Interviewer: The target is an HNH endonuclease, with this sequence: MKHKRIMSKKTINEIRSTRCEICGQRTNIEPHHINTRGSGGGDIRENLIQLCTQCHINTHSGQYPTKDDCLNKVAEREGITYDEVYAINRRAMGYEV

The starting design is an 86-residue minibinder: SLEAAEVELADLEDMAEDFENYMPNAQREMAALEAQGPSAETRAIYALLQRQYRLLQYHLARARRRTRRARRRVRRLRREERRRNQ

Backbone model:
Amino acid sequence: MKHKRIMSKKTINEIRSTRCEICGQRTNIEPHHINTRGSGGGDIRENLIQLCTQCHINTHSGQYPTKDDCLNKVAEREGITYDEVYAINRRAMGYEV
Amino acid sequence: SLEAAEVELADLEDMAEDFENYMPNAQREMAALEAQGPSAETRAIYALLQRQYRLLQYHLARARRRTRRARRRVRRLRREERRRNQ
Repeated sequence: MKHKRIMSKKTINEIRSTRCEICGQRTNIEPHHINTRGSGGGDIRENLIQLCTQCHINTHSGQYPTKDDCLNKVAEREGITYDEVYAINRRAMGYEV
Repeated sequence: SLEAAEVELADLEDMAEDFENYMPNAQREMAALEAQGPSAETRAIYALLQRQYRLLQYHLARARRRTRRARRRVRRLRREERRRNQ
């Protein structure tokens, strides 16, 4: 059976912020899945970052914030290391850590 | 390779879905400001949301075109792989 991504409306609602976690912008803030849903990225705190419209456009265009920039910000927010965030996401996607 | 093309397609579909989610949220925020009535503060925020909405329209249209091309590429590569396995 194919590994299903973790889905959680509760987590998405809990992580919501009034500010972009990268630039501080306060308008039109939505969750961004750092590991994409199509790649199996889950609705877990370690895979979600709140971005304004511009930062979201930029990250998809290969500009700042990069995937690594987003993971580092998430690590800072969660009080854990980048390596821990990476490993948590890999486990959530069904990979061996 | 087919695997690389499938990853690209999945990423493009995810990007398009994200932009699609931002647009109704921007519309809801604009509607809320309209209900408050005009002030210098609400007009500035409204103008920002309008700019964001226009950016989203442009990037969503671009993402949809890229997704269509990526889907065609994946279909072609799948047919080619099936031929090789005959």

Where do they meet?

Designer: The binder's first helix runs past target T36, R37 and G38, across H56 and H60, to N28 and E30. Its second helix meets target T27, T53 and I57. All structures and binding effects here are computed, and none is measured in an experiment.

Interviewer: What does A61->P do to the binder?

Designer: It is predicted to strengthen binding, so it is carried forward. Position 61 lies in the second helix, where neither residue steadily touches the target. Elsewhere, binder Y22 loses its hydrogen bond to the backbone of target E30. Proline can bend a helix, but the contacts don't explain the gain.

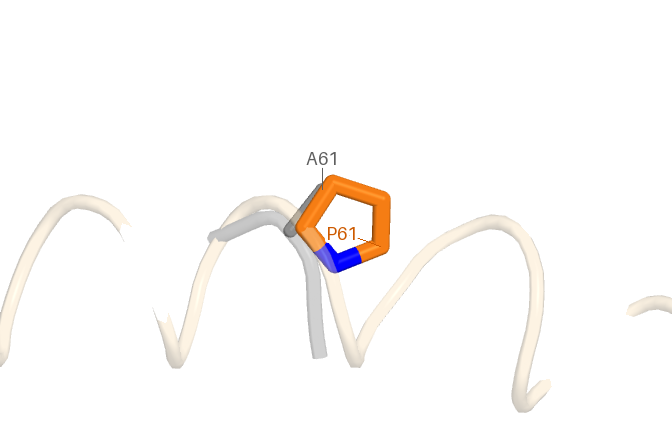
A61->P has no target residue near enough to draw; close-ups show old side chains in gray, new ones in orange and target residues in blue. These views use one predicted model apiece and draw its polar contacts as dashes; only those that persist from model to model count as bonds in the text.

Interviewer: And Q52->N on top of that?

Designer: That is predicted to weaken binding, and glutamine stays. In the second helix, binder Q52 hydrogen-bonds to target T27 and rests against T53. Asparagine keeps only the T53 contact, and the backbone of binder A26 loses its bond to target N28. The shorter side chain may place its amide less well.

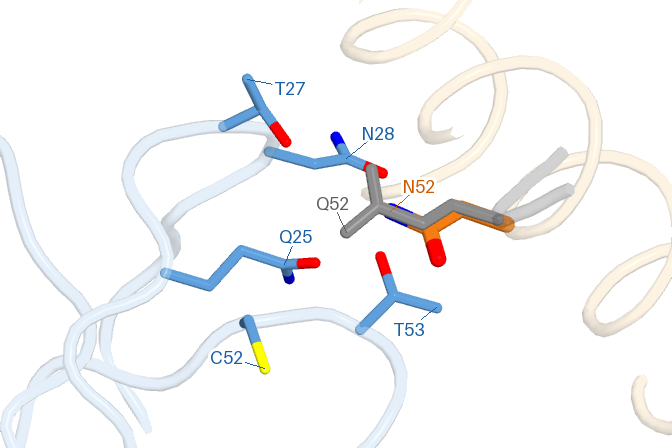
Q52->N beside target T27, N28 and T53.

Interviewer: What about M15->F + E29->K?

Designer: The pair is computed to be strongly unfavorable. In the first helix, phenylalanine keeps methionine's contact with target H60 and adds H56. Lysine loses glutamate's hydrogen bond to the target N28 backbone and only grazes that loop, while binder Y22, N25 and A26 also lose bonds to N28. Loosening there is a plausible cause, though neither substitution is isolated.

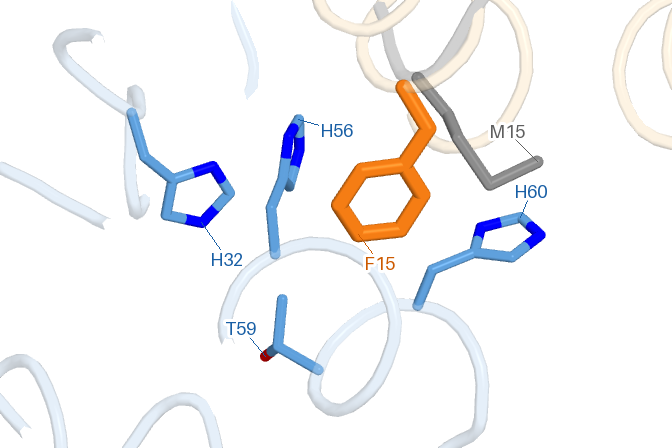
M15->F near target H56 and H60.

Interviewer: How does D18->E + L55->Q fare?

Designer: It is predicted to be damaging. Binder D18 forms a salt bridge with target R37 and a hydrogen bond to H56. The longer glutamate keeps H56 but trades R37 for target H32 and the H33 backbone. In the second helix, glutamine retains leucine's contact with target I57 and bonds to Q54. The new polar contacts apparently don't repay what is given up.

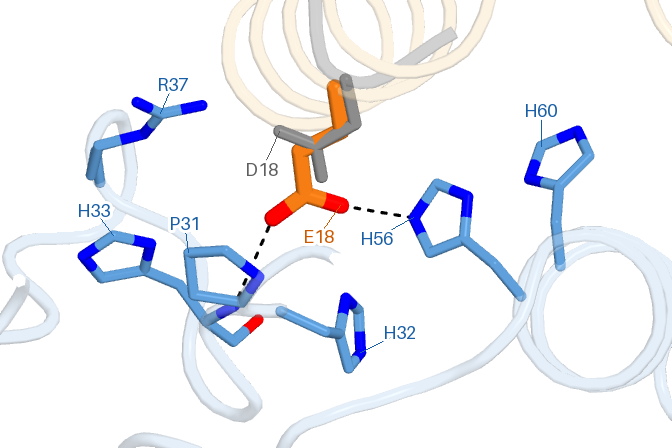
D18->E among target H32, H33, R37 and H56.

Interviewer: And A10->W + A26->K?

Designer: This mutant is predicted to weaken binding greatly. Tryptophan extends alanine's contact with target G38 to S39. Lysine bonds to target T53 and touches N28, but alanine's backbone bond to N28 disappears, and binder Y22 loses its hold there too. The added bulk may displace the first helix, though either substitution could be responsible.

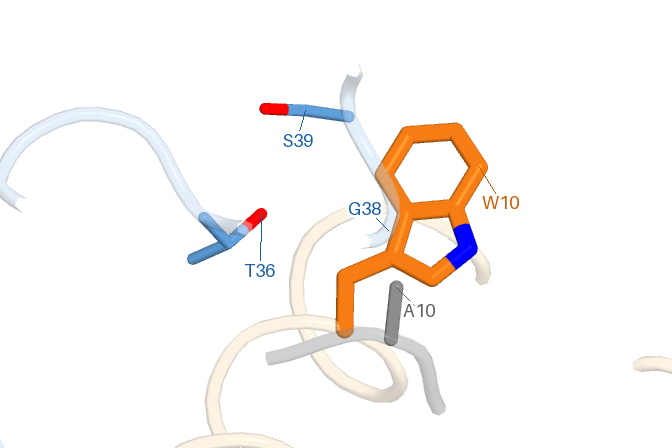
A10->W next to target T36, G38 and S39.

Interviewer: What happens with A26->D + L55->F?

Designer: It is predicted to be severely damaging. Beforehand, binder A26 bonds through its backbone to target N28, and binder L55 leans on target I57. The mutant cannot be placed reliably on the target, so its contacts can't tell us whether the charge or the ring is at fault.

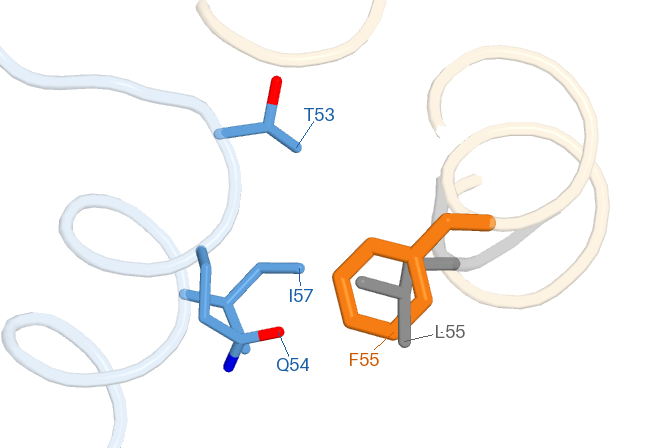
L55->F with target T53, Q54 and I57.

Interviewer: And D14->N + L49->Q?

Designer: The computed effect is strongly unfavorable. Binder D14 lies against target R37, forming a salt bridge and a bond to its backbone. Neutral asparagine replaces these with a hydrogen bond to R37, while still touching T36. Binder position 49 touches target T27 either way. Losing the charge beside arginine is the likelier cause, although the pair doesn't prove it.

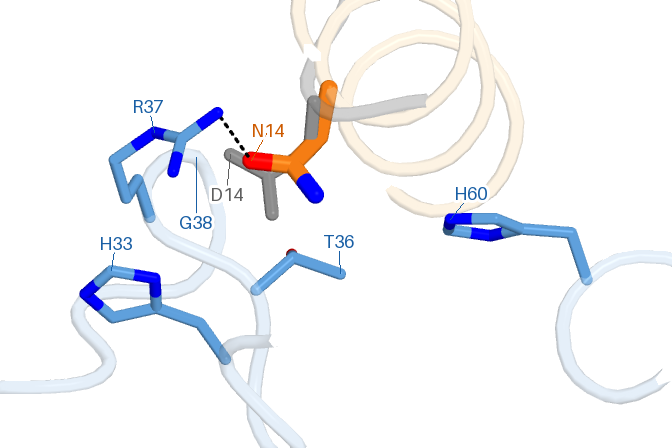
D14->N facing target T36 and R37.

Interviewer: What about D18->T + Y22->L?

Designer: Together they are predicted to be advantageous, and both join P61 in the best design so far. Threonine still touches target H56, without aspartate's hydrogen bond there or its salt bridge to R37. Leucine keeps the backbone bond to target N28 and contacts with N28, E30 and H56, but sheds tyrosine's bonds to H56 and the L51 backbone. Burying polar groups costs their interactions with water, so less polar side chains may suit this patch.

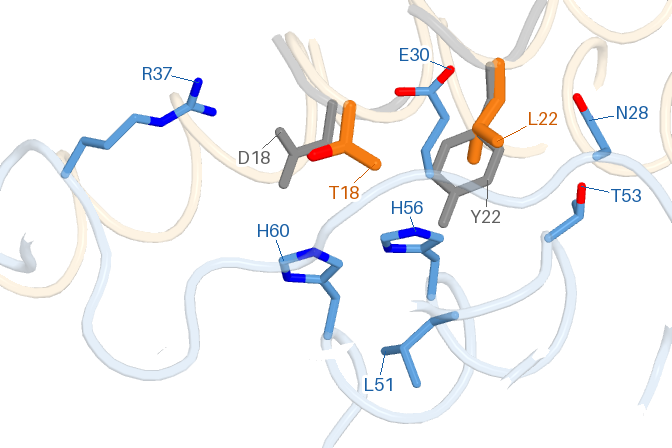
D18->T + Y22->L across target N28, E30, R37 and H56.

Interviewer: From there, what does M15->L + E17->D do?

Designer: It is predicted to strengthen binding, and both substitutions are kept. Leucine covers target H60 as methionine does, and aspartate preserves the salt bridge to target R37. Nearby, binder D11 switches from target T36 to H60, and binder N21 meets target E30. The shorter side chains may let the first helix settle differently, but neither can claim the credit alone.

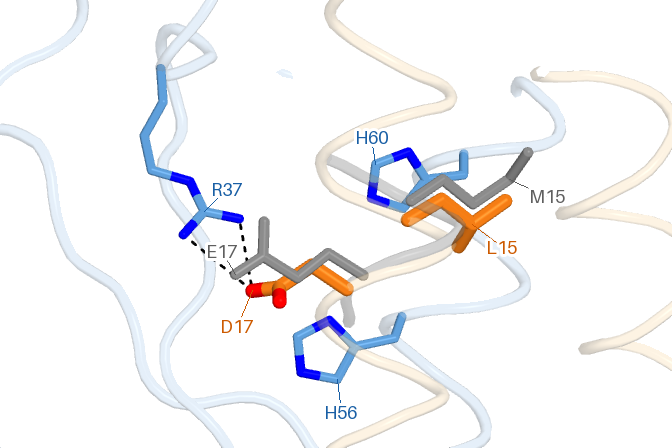
M15->L + E17->D beside target R37, H56 and H60.

Interviewer: And L15->E + F19->Y?

Designer: That is predicted to be tolerated, with no clear gain, so the best design so far stands. Glutamate still touches target H60, and tyrosine's ring meets target I57 as phenylalanine's does. Binder D11 returns from target H60 to T36, suggesting that its choice of partner isn't decisive.

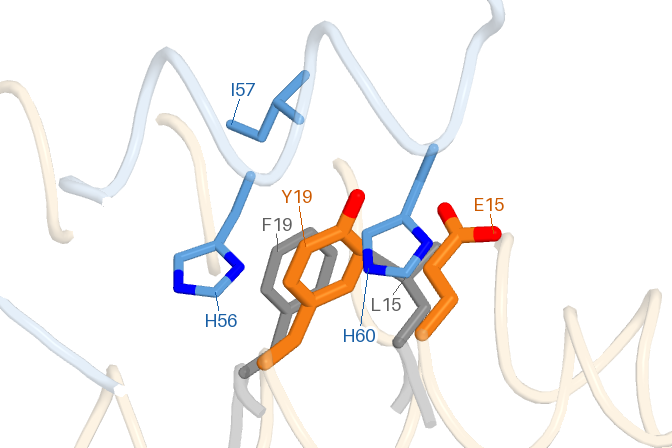
L15->E + F19->Y against target H56, I57 and H60.

Interviewer: What about L15->E + Q52->N?

Designer: Binding is predicted to weaken sharply. Glutamate again keeps the target H60 contact, while asparagine holds target T27 and T53 and adds a bond to Q25. Binder D14 no longer nestles against target R37, and binder D11 leaves H60. The contacts don't readily explain so large a loss, but bonding to T27 is evidently not enough.

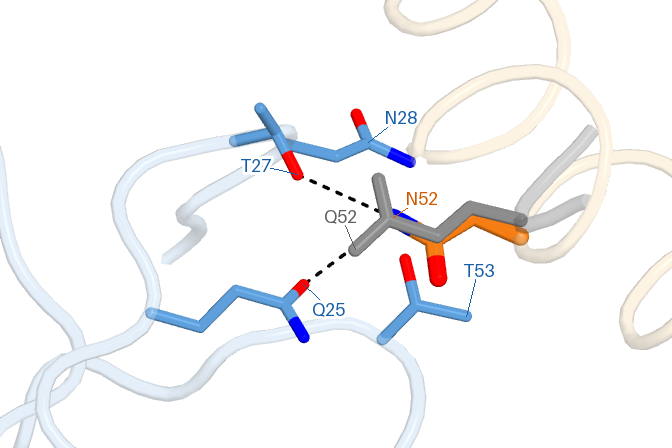
Q52->N near target Q25, T27 and T53.

Interviewer: What does V7->G do?

Designer: It is computed to be unfavorable. Neither residue has a steady target contact, although binder D11 shifts from target H60 toward T36. Glycine makes a backbone more flexible, so it may destabilize this early stretch of the first helix.

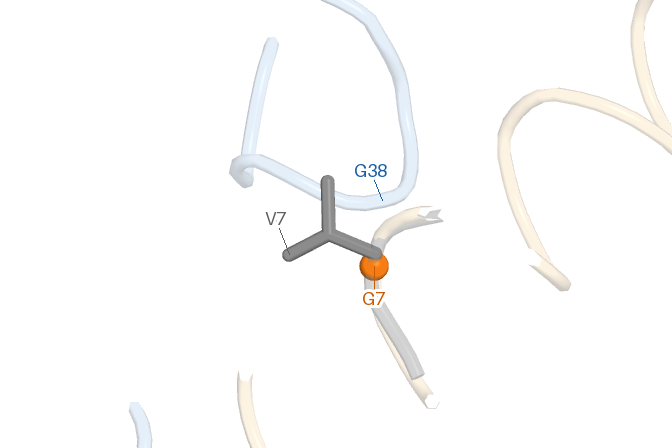
V7->G near target G38, with the old binder laid onto the new pose.

Interviewer: And E29->T?

Designer: This substitution is predicted to be highly damaging. Binder E29 hydrogen-bonds to the backbone of target N28, whereas threonine makes no lasting contact. Binder N25 also swaps its bond to target N28 for one to E30. Threonine seems too short to secure this end of the interface.

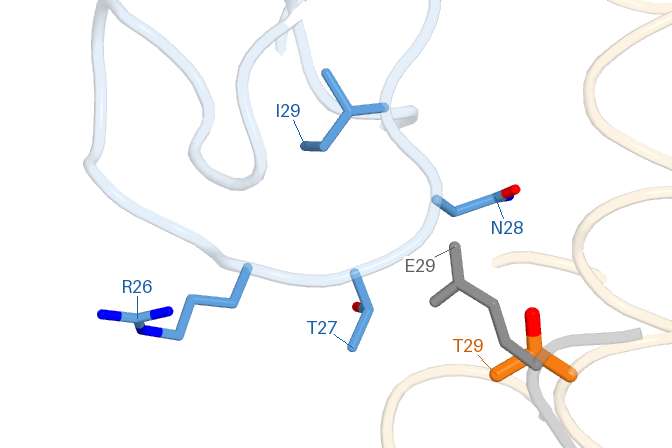
E29->T by target T27, N28 and I29.

Interviewer: How does F19->Y + Q52->N come out?

Designer: It is predicted to weaken binding. Tyrosine maintains the contact with target I57. Asparagine stays against target T53 but bonds to Q25 and N28 instead of T27. Since Q52->N is also unfavorable alone in an earlier design, it is the more likely culprit.

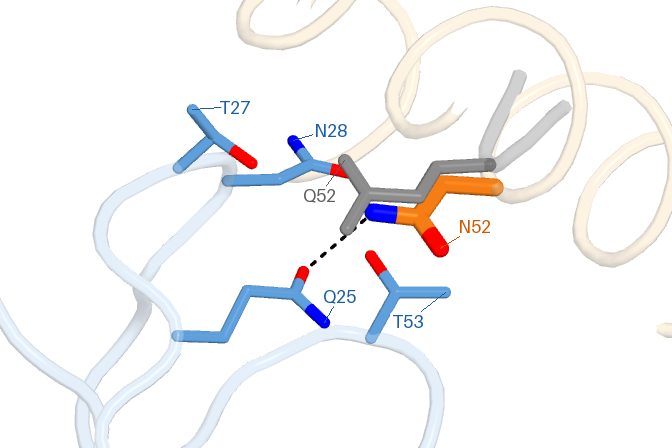
Q52->N among target Q25, T27, N28 and T53.

Interviewer: And L15->E + E29->T?

Designer: The pair is computed to be unfavorable. Binder position 15 stays on target H60, and threonine again forfeits the bond to the target N28 backbone. The loss is smaller than with E29->T alone, perhaps because binder F19 gains contacts with target H56 and H60.

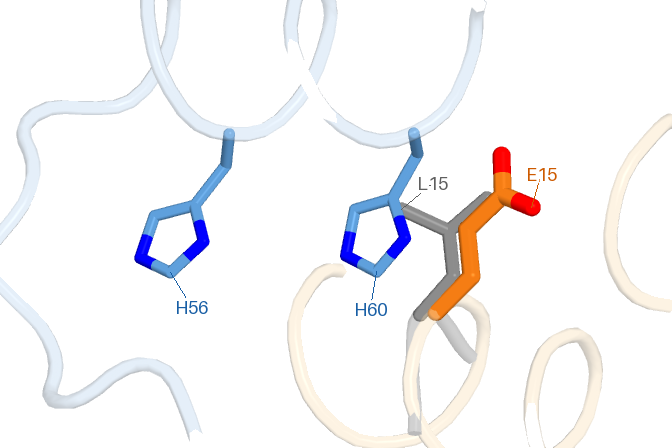
L15->E alongside target H56 and H60.

Interviewer: What about E81->W?

Designer: It is predicted to be neutral and isn't kept. Position 81 is far along the binder's second helix, where neither side chain engages the target. That probably explains why such a large chemical change matters so little.

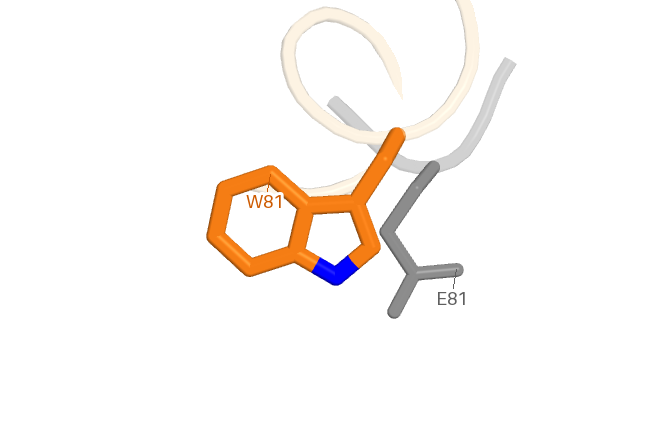
E81->W, with no target residue close enough to show.

Interviewer: And V7->G + F19->Y?

Designer: This mutant is predicted to be damaging. Glycine brushes target G38, where valine has no steady contact, and tyrosine stays on target I57. Binder A10 slips from target G38 to R37, and binder D11 from H60 to T36. The outcome resembles that of V7->G alone, consistent with a looser helix.

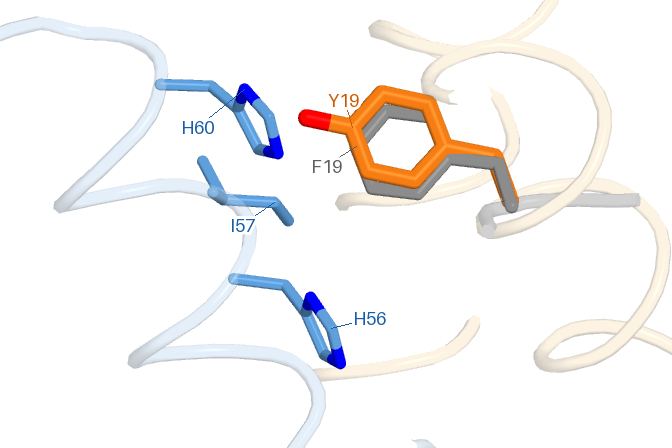
F19->Y beside target H56, I57 and H60.

Interviewer: What happens with L15->R + Q52->D?

Designer: Binding is predicted to weaken. Arginine keeps leucine's contact with target H60 and adds a bond to its backbone. Aspartate stays against target T53, bonding to it and Q25 but losing T27. A shortened side chain at 52 may again be the trouble, though arginine could contribute.

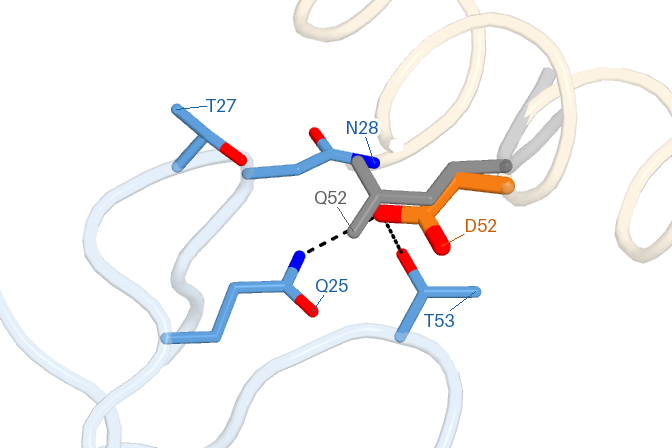
Q52->D near target Q25, T27 and T53.

Interviewer: Which design is best overall?

Designer: The one carrying M15->L + E17->D + D18->T + Y22->L + A61->P. It is predicted to bind far better than the start, with a confidently modelled interface.

Its sequence is: SLEAAEVELADLEDLADTFENLMPNAQREMAALEAQGPSAETRAIYALLQRQYRLLQYHLPRARRRTRRARRRVRRLRREERRRNQ

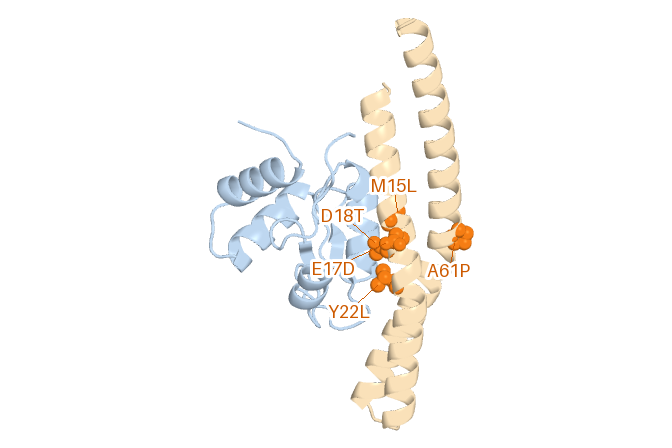
The whole final complex, with the target pale blue, the binder pale orange and side chains that differ from the start as orange spheres.

Interviewer: So what does this target want from a binder?

Designer: The predictions favor a first helix with polar anchors on either side of a less polar middle. On one side, binder D14 and D17 offer negative charges to target R37. On the other, target N28 is held by binder N25, the long glutamate at 29 and the backbone at 22 and 26.

Between them, binder T18 and L22 are favored as a pair against target H56. Binder L15 covers target H60 and binder F19 meets target I57, although glutamate and tyrosine together are tolerated there. In the second helix, the preference is for glutamine at 52, reaching target T27 and T53, and for proline at 61, for reasons the contacts leave open.

The predictions argue against shortening binder residues 29 or 52, or putting glycine at 7. Evidence from paired substitutions also cautions against neutralizing 14 or replacing the small alanines at 10 and 26 with bulky or charged residues. Extra hydrogen bonds alone are a poor guide to predicted binding at this site.